Q: The target is a bacterial DUF4926 domain-containing protein, with this sequence: MNDTPKLFDVVALLEDIPDYRLSRGQVGTIVEELAPHVFEVEFSDDNGRTYALLALRSDQFIVLHYEPKLAA

The starting design is an 81-residue minibinder: MSEEERNFASLLGILEEADSEELALYLMEALIRKAERASSVSRRFKEDFMRDLRRAIRGYGEEFRRLADYIEAALRRKLRQ

Folding the sequences together gives this model.
């Protein structure tokens, strides 16, 4: 289930973005909603430093979050 | 090109493909906020970006031109050097 993306959601790219040296599957964090269906996403390198910060359409990524389980 | 300049370019790329004036307006407002918060941009980047931005909005009304003028003024205040 791909919920509506929101601030601070963790996301993964669905495609390579060669101009920014980003690959499909790379994980980033939404840091701003720029417009309907358009988000600013921050990608960090292996050392936790910001590697790229770019605008993406919501169809370019999938939200990675874990819904809390309800107590049985 | 700096990370910040690439960030501007990524948003312009989405604006160039926008299929509604409402989306384009949201994106122009986002560009205003980015320009106001920017650290610095090169003069060459500003000139190329503004040329492409004005091309992307040519089909829209005068309000979009005024927004582009505002973005350019904001970027001019952020020129590196």
């Amino acid at each position: 289930m791909n919920d509506t993306p929101k601030l601070f959601d963790v996301v993964a790219l669905l495609e390579d973005i060669p101009d920014y040296r980003l690959s499909r599957g790379q994980v980033g964090t939404i840091v701003e909603e720029l417009a309907p269906h358009v988000f600013e996403v921050e990608f960090s390198d292996d050392n936790g430093r910001t590697y790229a910060l770019l605008a993406l359409r919501s169809d370019q990524f999938i939200v990675l979050h874990y819904e809390p389980k309800l107590a049985a | 090109m700096s990370e910040e300049e690439r960030n501007f370019a990524s948003l312009l790329g989405i604006l160039e493909e926008a299929d509604s004036e409402e989306l384009a307006l949201y994106l122009m407002e986002a560009l205003i906020r980015k320009a106001e918060r920017a650290s610095s941009v090169s003069r060459r980047f500003k000139e190329d970006f503004m040329r492409d931005l004005r091309r992307a909005i040519r089909g829209y009304g005068e309000e979009f031109r005024r927004l582009a003028d505002y973005i350019e003024a904001a970027l001019r205040r952020k020129l590196r050097q």

A: Every structure and binding outcome here is a computed prediction rather than a measurement.

Q: The first round is S10→L. Is this variant predicted to bind more tightly than the starting design?

A: No, predicted binding is far weaker. S10, in the binder's first helix, sits against target Y20 and L54 and makes backbone hydrogen bonds with target Y20 and A55. With leucine, the binder cannot be placed on the target with confidence. Leucine is larger and has no hydroxyl, so it probably fits this snug site poorly. The starting design remains the parent sequence, the best so far, on which the next mutation is made.

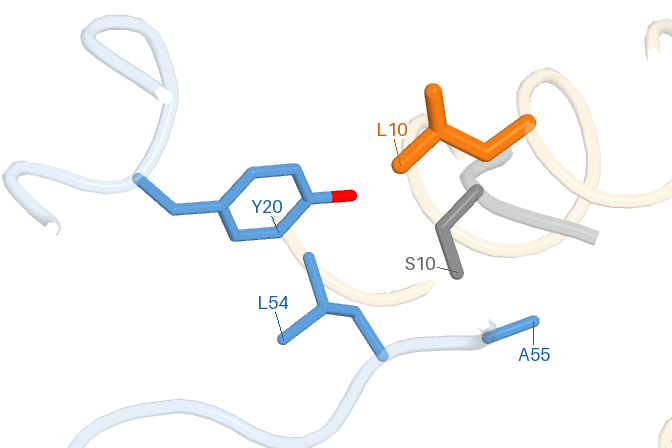
S10→L beside target Y20, L54 and A55, with the old side chain gray, the new one orange and the target's residues blue. These views use one predicted model apiece and draw its polar contacts as dashes; the text follows the consensus of the predictions, so the two can differ.

Q: Does K34→Y make this a weaker binder in the predictions?

A: Yes, a far weaker one, so lysine stays. From helix 2, binder K34 lies against target L34 and forms a salt bridge with target E40. Lysine suits that pair, with a hydrocarbon stem for the leucine and a positive tip for the glutamate. The tyrosine variant has no reliable bound arrangement, plausibly because a neutral ring cannot do both jobs.

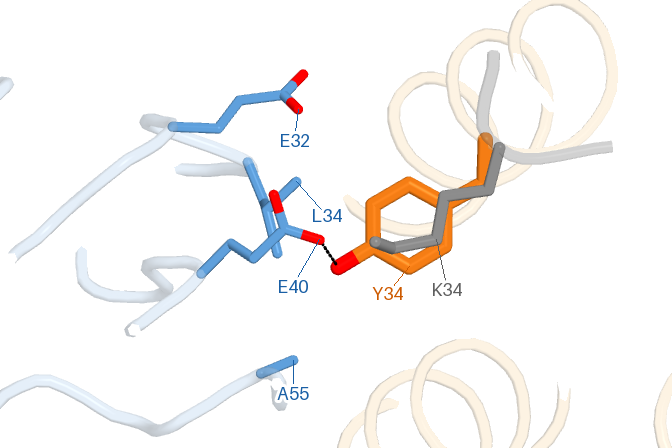
K34→Y with target E32, L34, E40 and A55.

Q: Is predicted binding better after L23→Y, or not?

A: It's worse, and the mutation is dropped. Binder L23, in helix 2, only grazes target A35, P36 and V38, yet with tyrosine the docking becomes uncertain. There may be too little room for the ring, though such light contacts don't settle the cause.

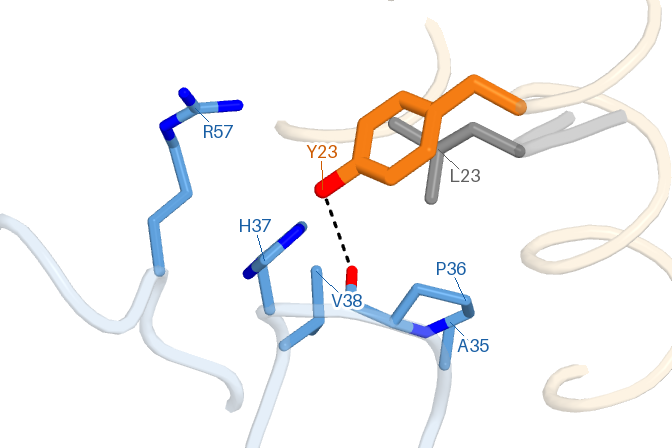
L23→Y with target A35, P36, H37, V38 and R57.

Q: Which better describes the I14→W variant, a stronger predicted binder than the parent sequence or a weaker one?

A: A much weaker one. Binder I14, in helix 1, nestles against V38, A55, L56 and R57 on the target's strands, and tryptophan leaves no convincing complex. Its double ring is probably too bulky for a surface that compact, branched isoleucine fits closely. Isoleucine stays.

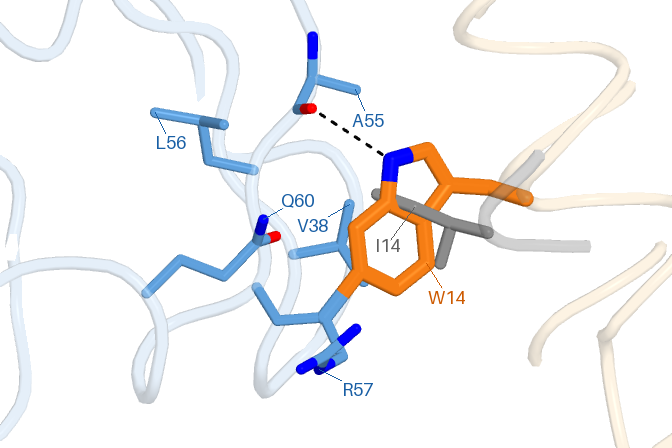
I14→W with target V38, A55, L56, R57 and Q60.

Q: Does the S10→M variant lose predicted affinity for the target?

A: Yes, a great deal, so serine is kept. Its packing and hydrogen bonds around target Y20, L54 and A55 give way to an uncertain placement. Flexible methionine fails as branched leucine does, which suggests that the site needs a small side chain, a hydroxyl, or both.

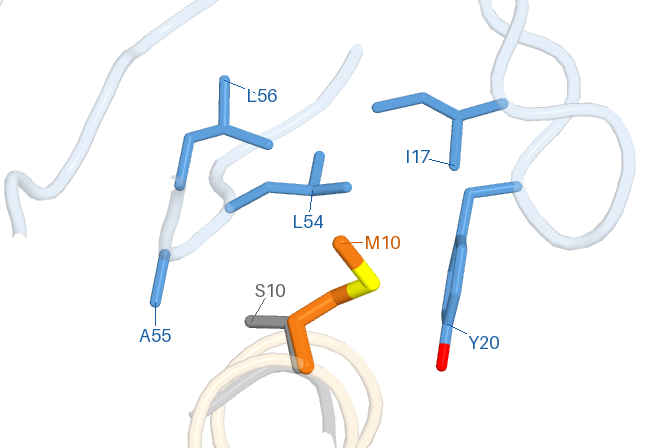
S10→M with target I17, Y20, L54, A55 and L56.

Q: Should I14→L be considered a downgrade from the parent sequence?

A: Yes, a predicted downgrade, and it is set aside. Leucine is as large and as oily as isoleucine, but it branches farther from the backbone. The fit against target V38, A55, L56 and R57 is no longer modelled with confidence, so shape seems to matter here as well as size.

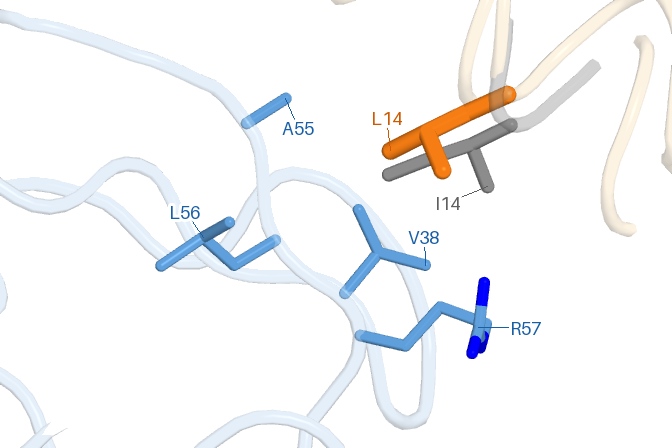
I14→L with target V38, A55, L56 and R57.

Q: Is the G13→R variant expected to bind more tightly than the parent sequence?

A: Yes, it is predicted to bind more tightly. Binder G13, in helix 1, has no lasting contact with the target, while arginine reaches far enough to brush target D19 and Y20. A positive charge near the aspartate may help, and replacing glycine may also steady the helix. The parent sequence now carries R13.

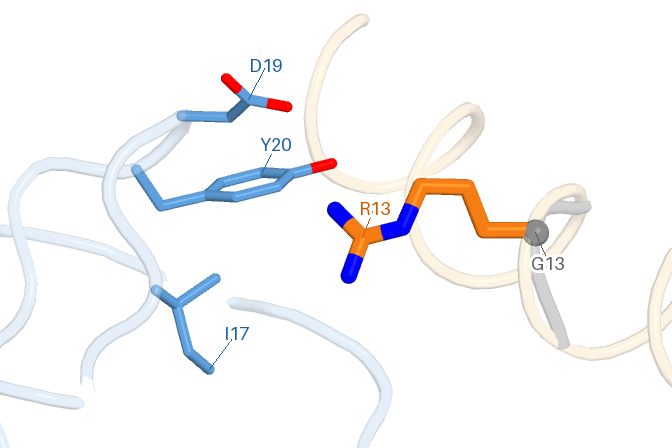
G13→R with target I17, D19 and Y20.

Q: Does A9→S weaken the modelled binding?

A: No, it is about the same. Alanine and serine at this helix 1 position both just skim target Y20, and the added hydroxyl appears to find nothing useful to do. The parent sequence keeps A9.

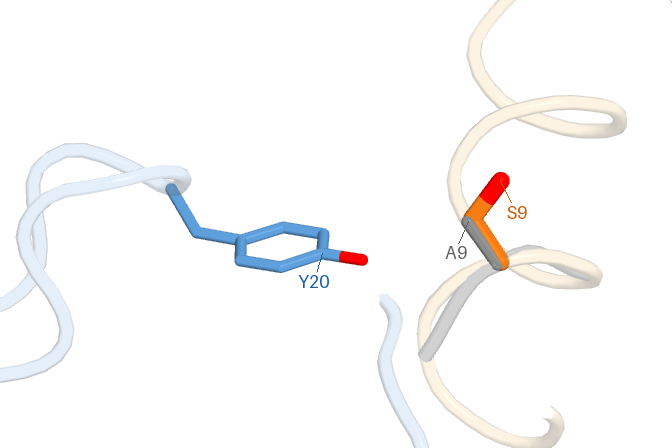
A9→S with target Y20.

Q: After R37→L, is binding predicted to be better, or not?

A: Not better but worse. Binder R37, in helix 2, forms a salt bridge with target E32, whereas leucine makes no consistent contact. Binder K34 also stops resting on target L34. Losing the charge pair probably loosens this stretch of the helix from the target, and arginine is retained.

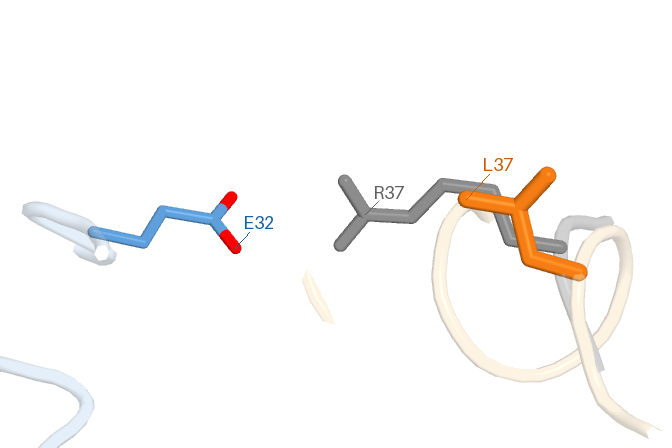
R37→L with target E32.

Q: Does R13→E give a stronger binder than the parent sequence, or a weaker one?

A: A weaker one, by prediction. Where binder R13 lightly touches target D19 and Y20, glutamate brings a negative charge close to that of D19. Repulsion is the likely cost, which supports the idea that charge is part of arginine's advantage over glycine. R13 stays.

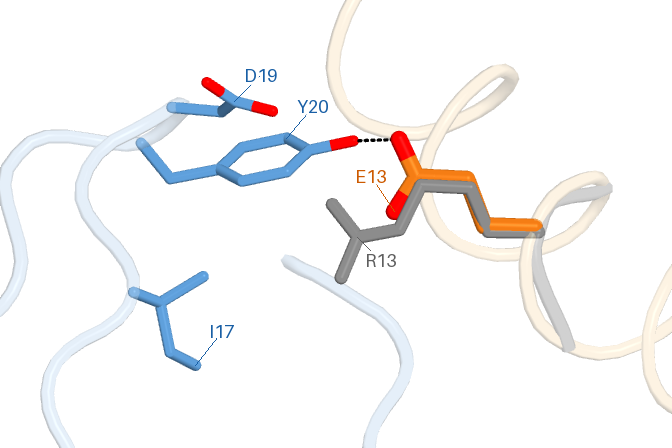
R13→E with target I17, D19 and Y20.

Q: Does the E3→M variant lose affinity in the predictions?

A: No, it makes a large gain in predicted affinity. Binder E3, near the start of helix 1, makes only glancing contact with target Y51, A52 and L53. Methionine settles against target T50 and Y51. A flexible, nonpolar side chain can probably cover that surface without the cost of pulling a charged group out of water. M3 joins R13 in the parent sequence.

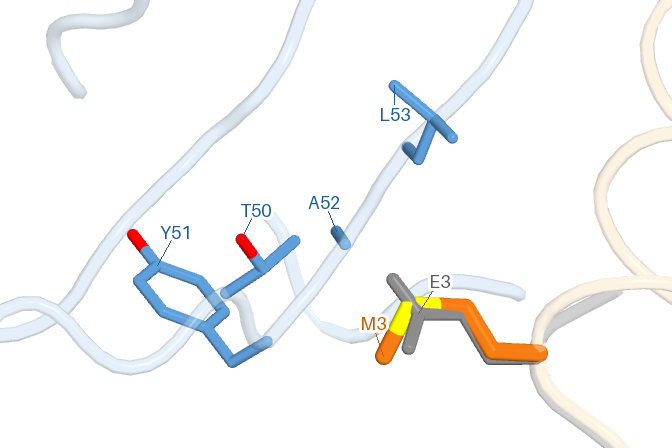
E3→M with target T50, Y51, A52 and L53.

Q: Would Y70→E count as a downgrade?

A: No, it is a predicted upgrade. Binder position 70 is in helix 4, and neither tyrosine nor glutamate there keeps any contact with the target, so the contacts don't explain the gain. An effect on the binder's own fold or surface charge is possible. E70 is carried forward with M3 and R13.

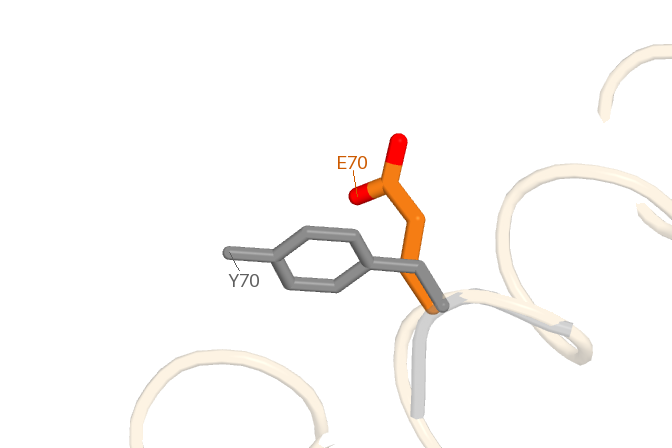
Y70→E, with no target residue near enough to draw.

Q: With L25→R, is the binder expected to hold the target more tightly?

A: No, predicted binding is essentially unchanged. Although its helix 2 neighbours Y26 and L27 touch the target, binder position 25 makes no steady contact as either leucine or arginine. The mutation is not kept.

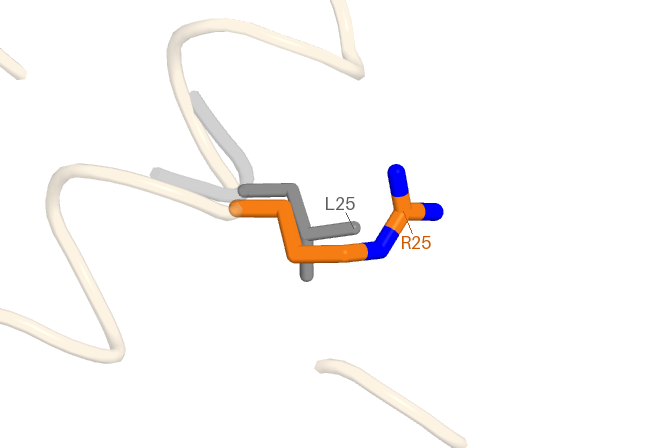
L25→R, with no target residue in drawing range.

Q: Does I14→E make for a weaker predicted binder?

A: Yes, weaker. Glutamate still lies against target R57 and adds a salt bridge to it, but gives up isoleucine's packing on target V38, A55 and L56. Elsewhere, binder L11 loses target A55, binder K34 loses target L34, and binder L27 shifts from target V38 to A35. The new charge pair apparently cannot repay the lost nonpolar packing, and I14 remains.

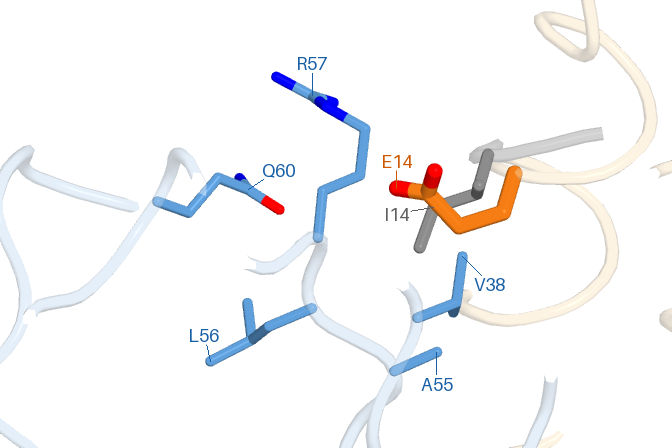
I14→E with target V38, A55, L56, R57 and Q60.

Q: Is computed binding any better after F64→L?

A: No better, just about the same. Neither side chain at this helix 4 position engages the target. Binder L27 picks up a contact with target A35, with no evident benefit, and the parent sequence keeps F64.

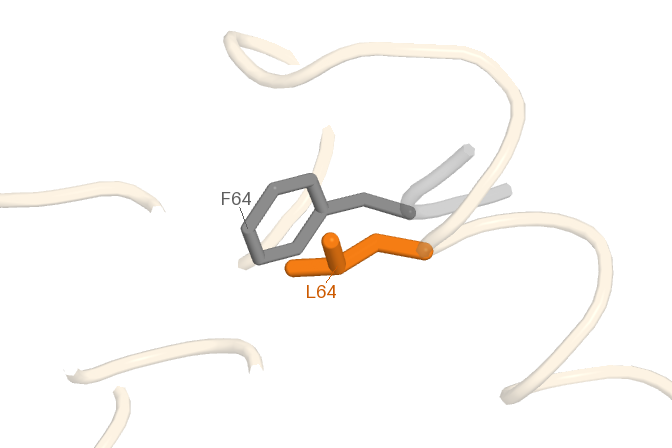
F64→L, with no target residue close enough to show.

Q: And L53→V in the binder: is that a stronger or a weaker design?

A: Neither; it is predicted to bind about equally well. The binder's L53 lies in helix 3 and has no steady contact with the target, nor does valine in its place, which probably explains the indifference. The parent sequence is unchanged.

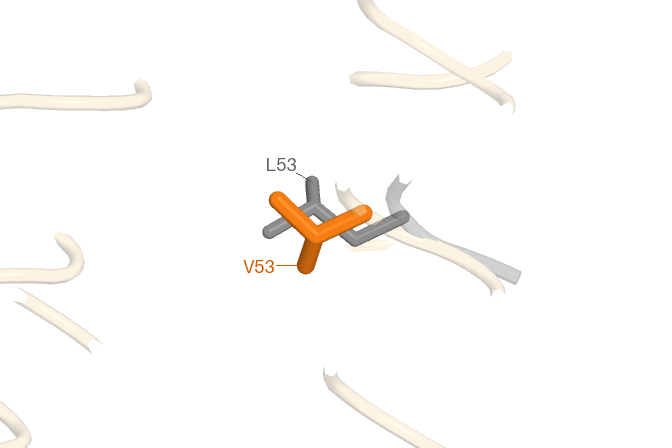
Binder L53→V, with no target residue near enough to appear.

Q: Which design is best overall?

A: The one carrying E3→M, G13→R and Y70→E. Its predicted binding is far better than the starting design's, and its interface is modelled with confidence. In that complex, binder M3 rests on target T50, Y51 and A52, and binder R13 forms a salt bridge with target D19.

Its sequence is: MSMEERNFASLLRILEEADSEELALYLMEALIRKAERASSVSRRFKEDFMRDLRRAIRGYGEEFRRLADEIEAALRRKLRQ

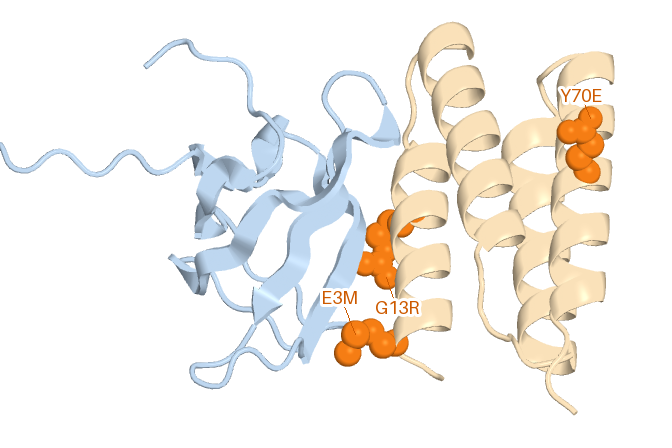
The whole final complex, with the target pale blue, the binder pale orange and the side chains that differ from the start as orange spheres.

Q: What does this target want from a binder?

A: The predictions favor two helices laid across its strands and neighbouring loops, with a closely fitted centre. On helix 1, that means a small, hydrogen-bonding serine at position 10, against target Y20, L54 and A55, and isoleucine at 14, against target V38, A55, L56 and R57. At position 3, nonpolar methionine is much preferred to glutamate beside target T50 and Y51.

Around that centre, they favor positive side chains facing the target's acids: binder R13 for target D19, binder K34 for target E40, and binder R37 for target E32. Binder N7 adds hydrogen bonds to target E40 and L53, binder E17 pairs with target R57, and binder R6, L11, Y26, L27 and A30 add packing, though no round tests these. Away from the interface, most mutations matter little, and the preference for binder E70 is unexplained.

The predictions disfavor large nonpolar residues at binder position 10, tyrosine at 23, a negative charge at 13, and giving up the salt bridges at 34 or 37. They also disfavor every replacement tried for I14, even one of the same size or one that gains a salt bridge.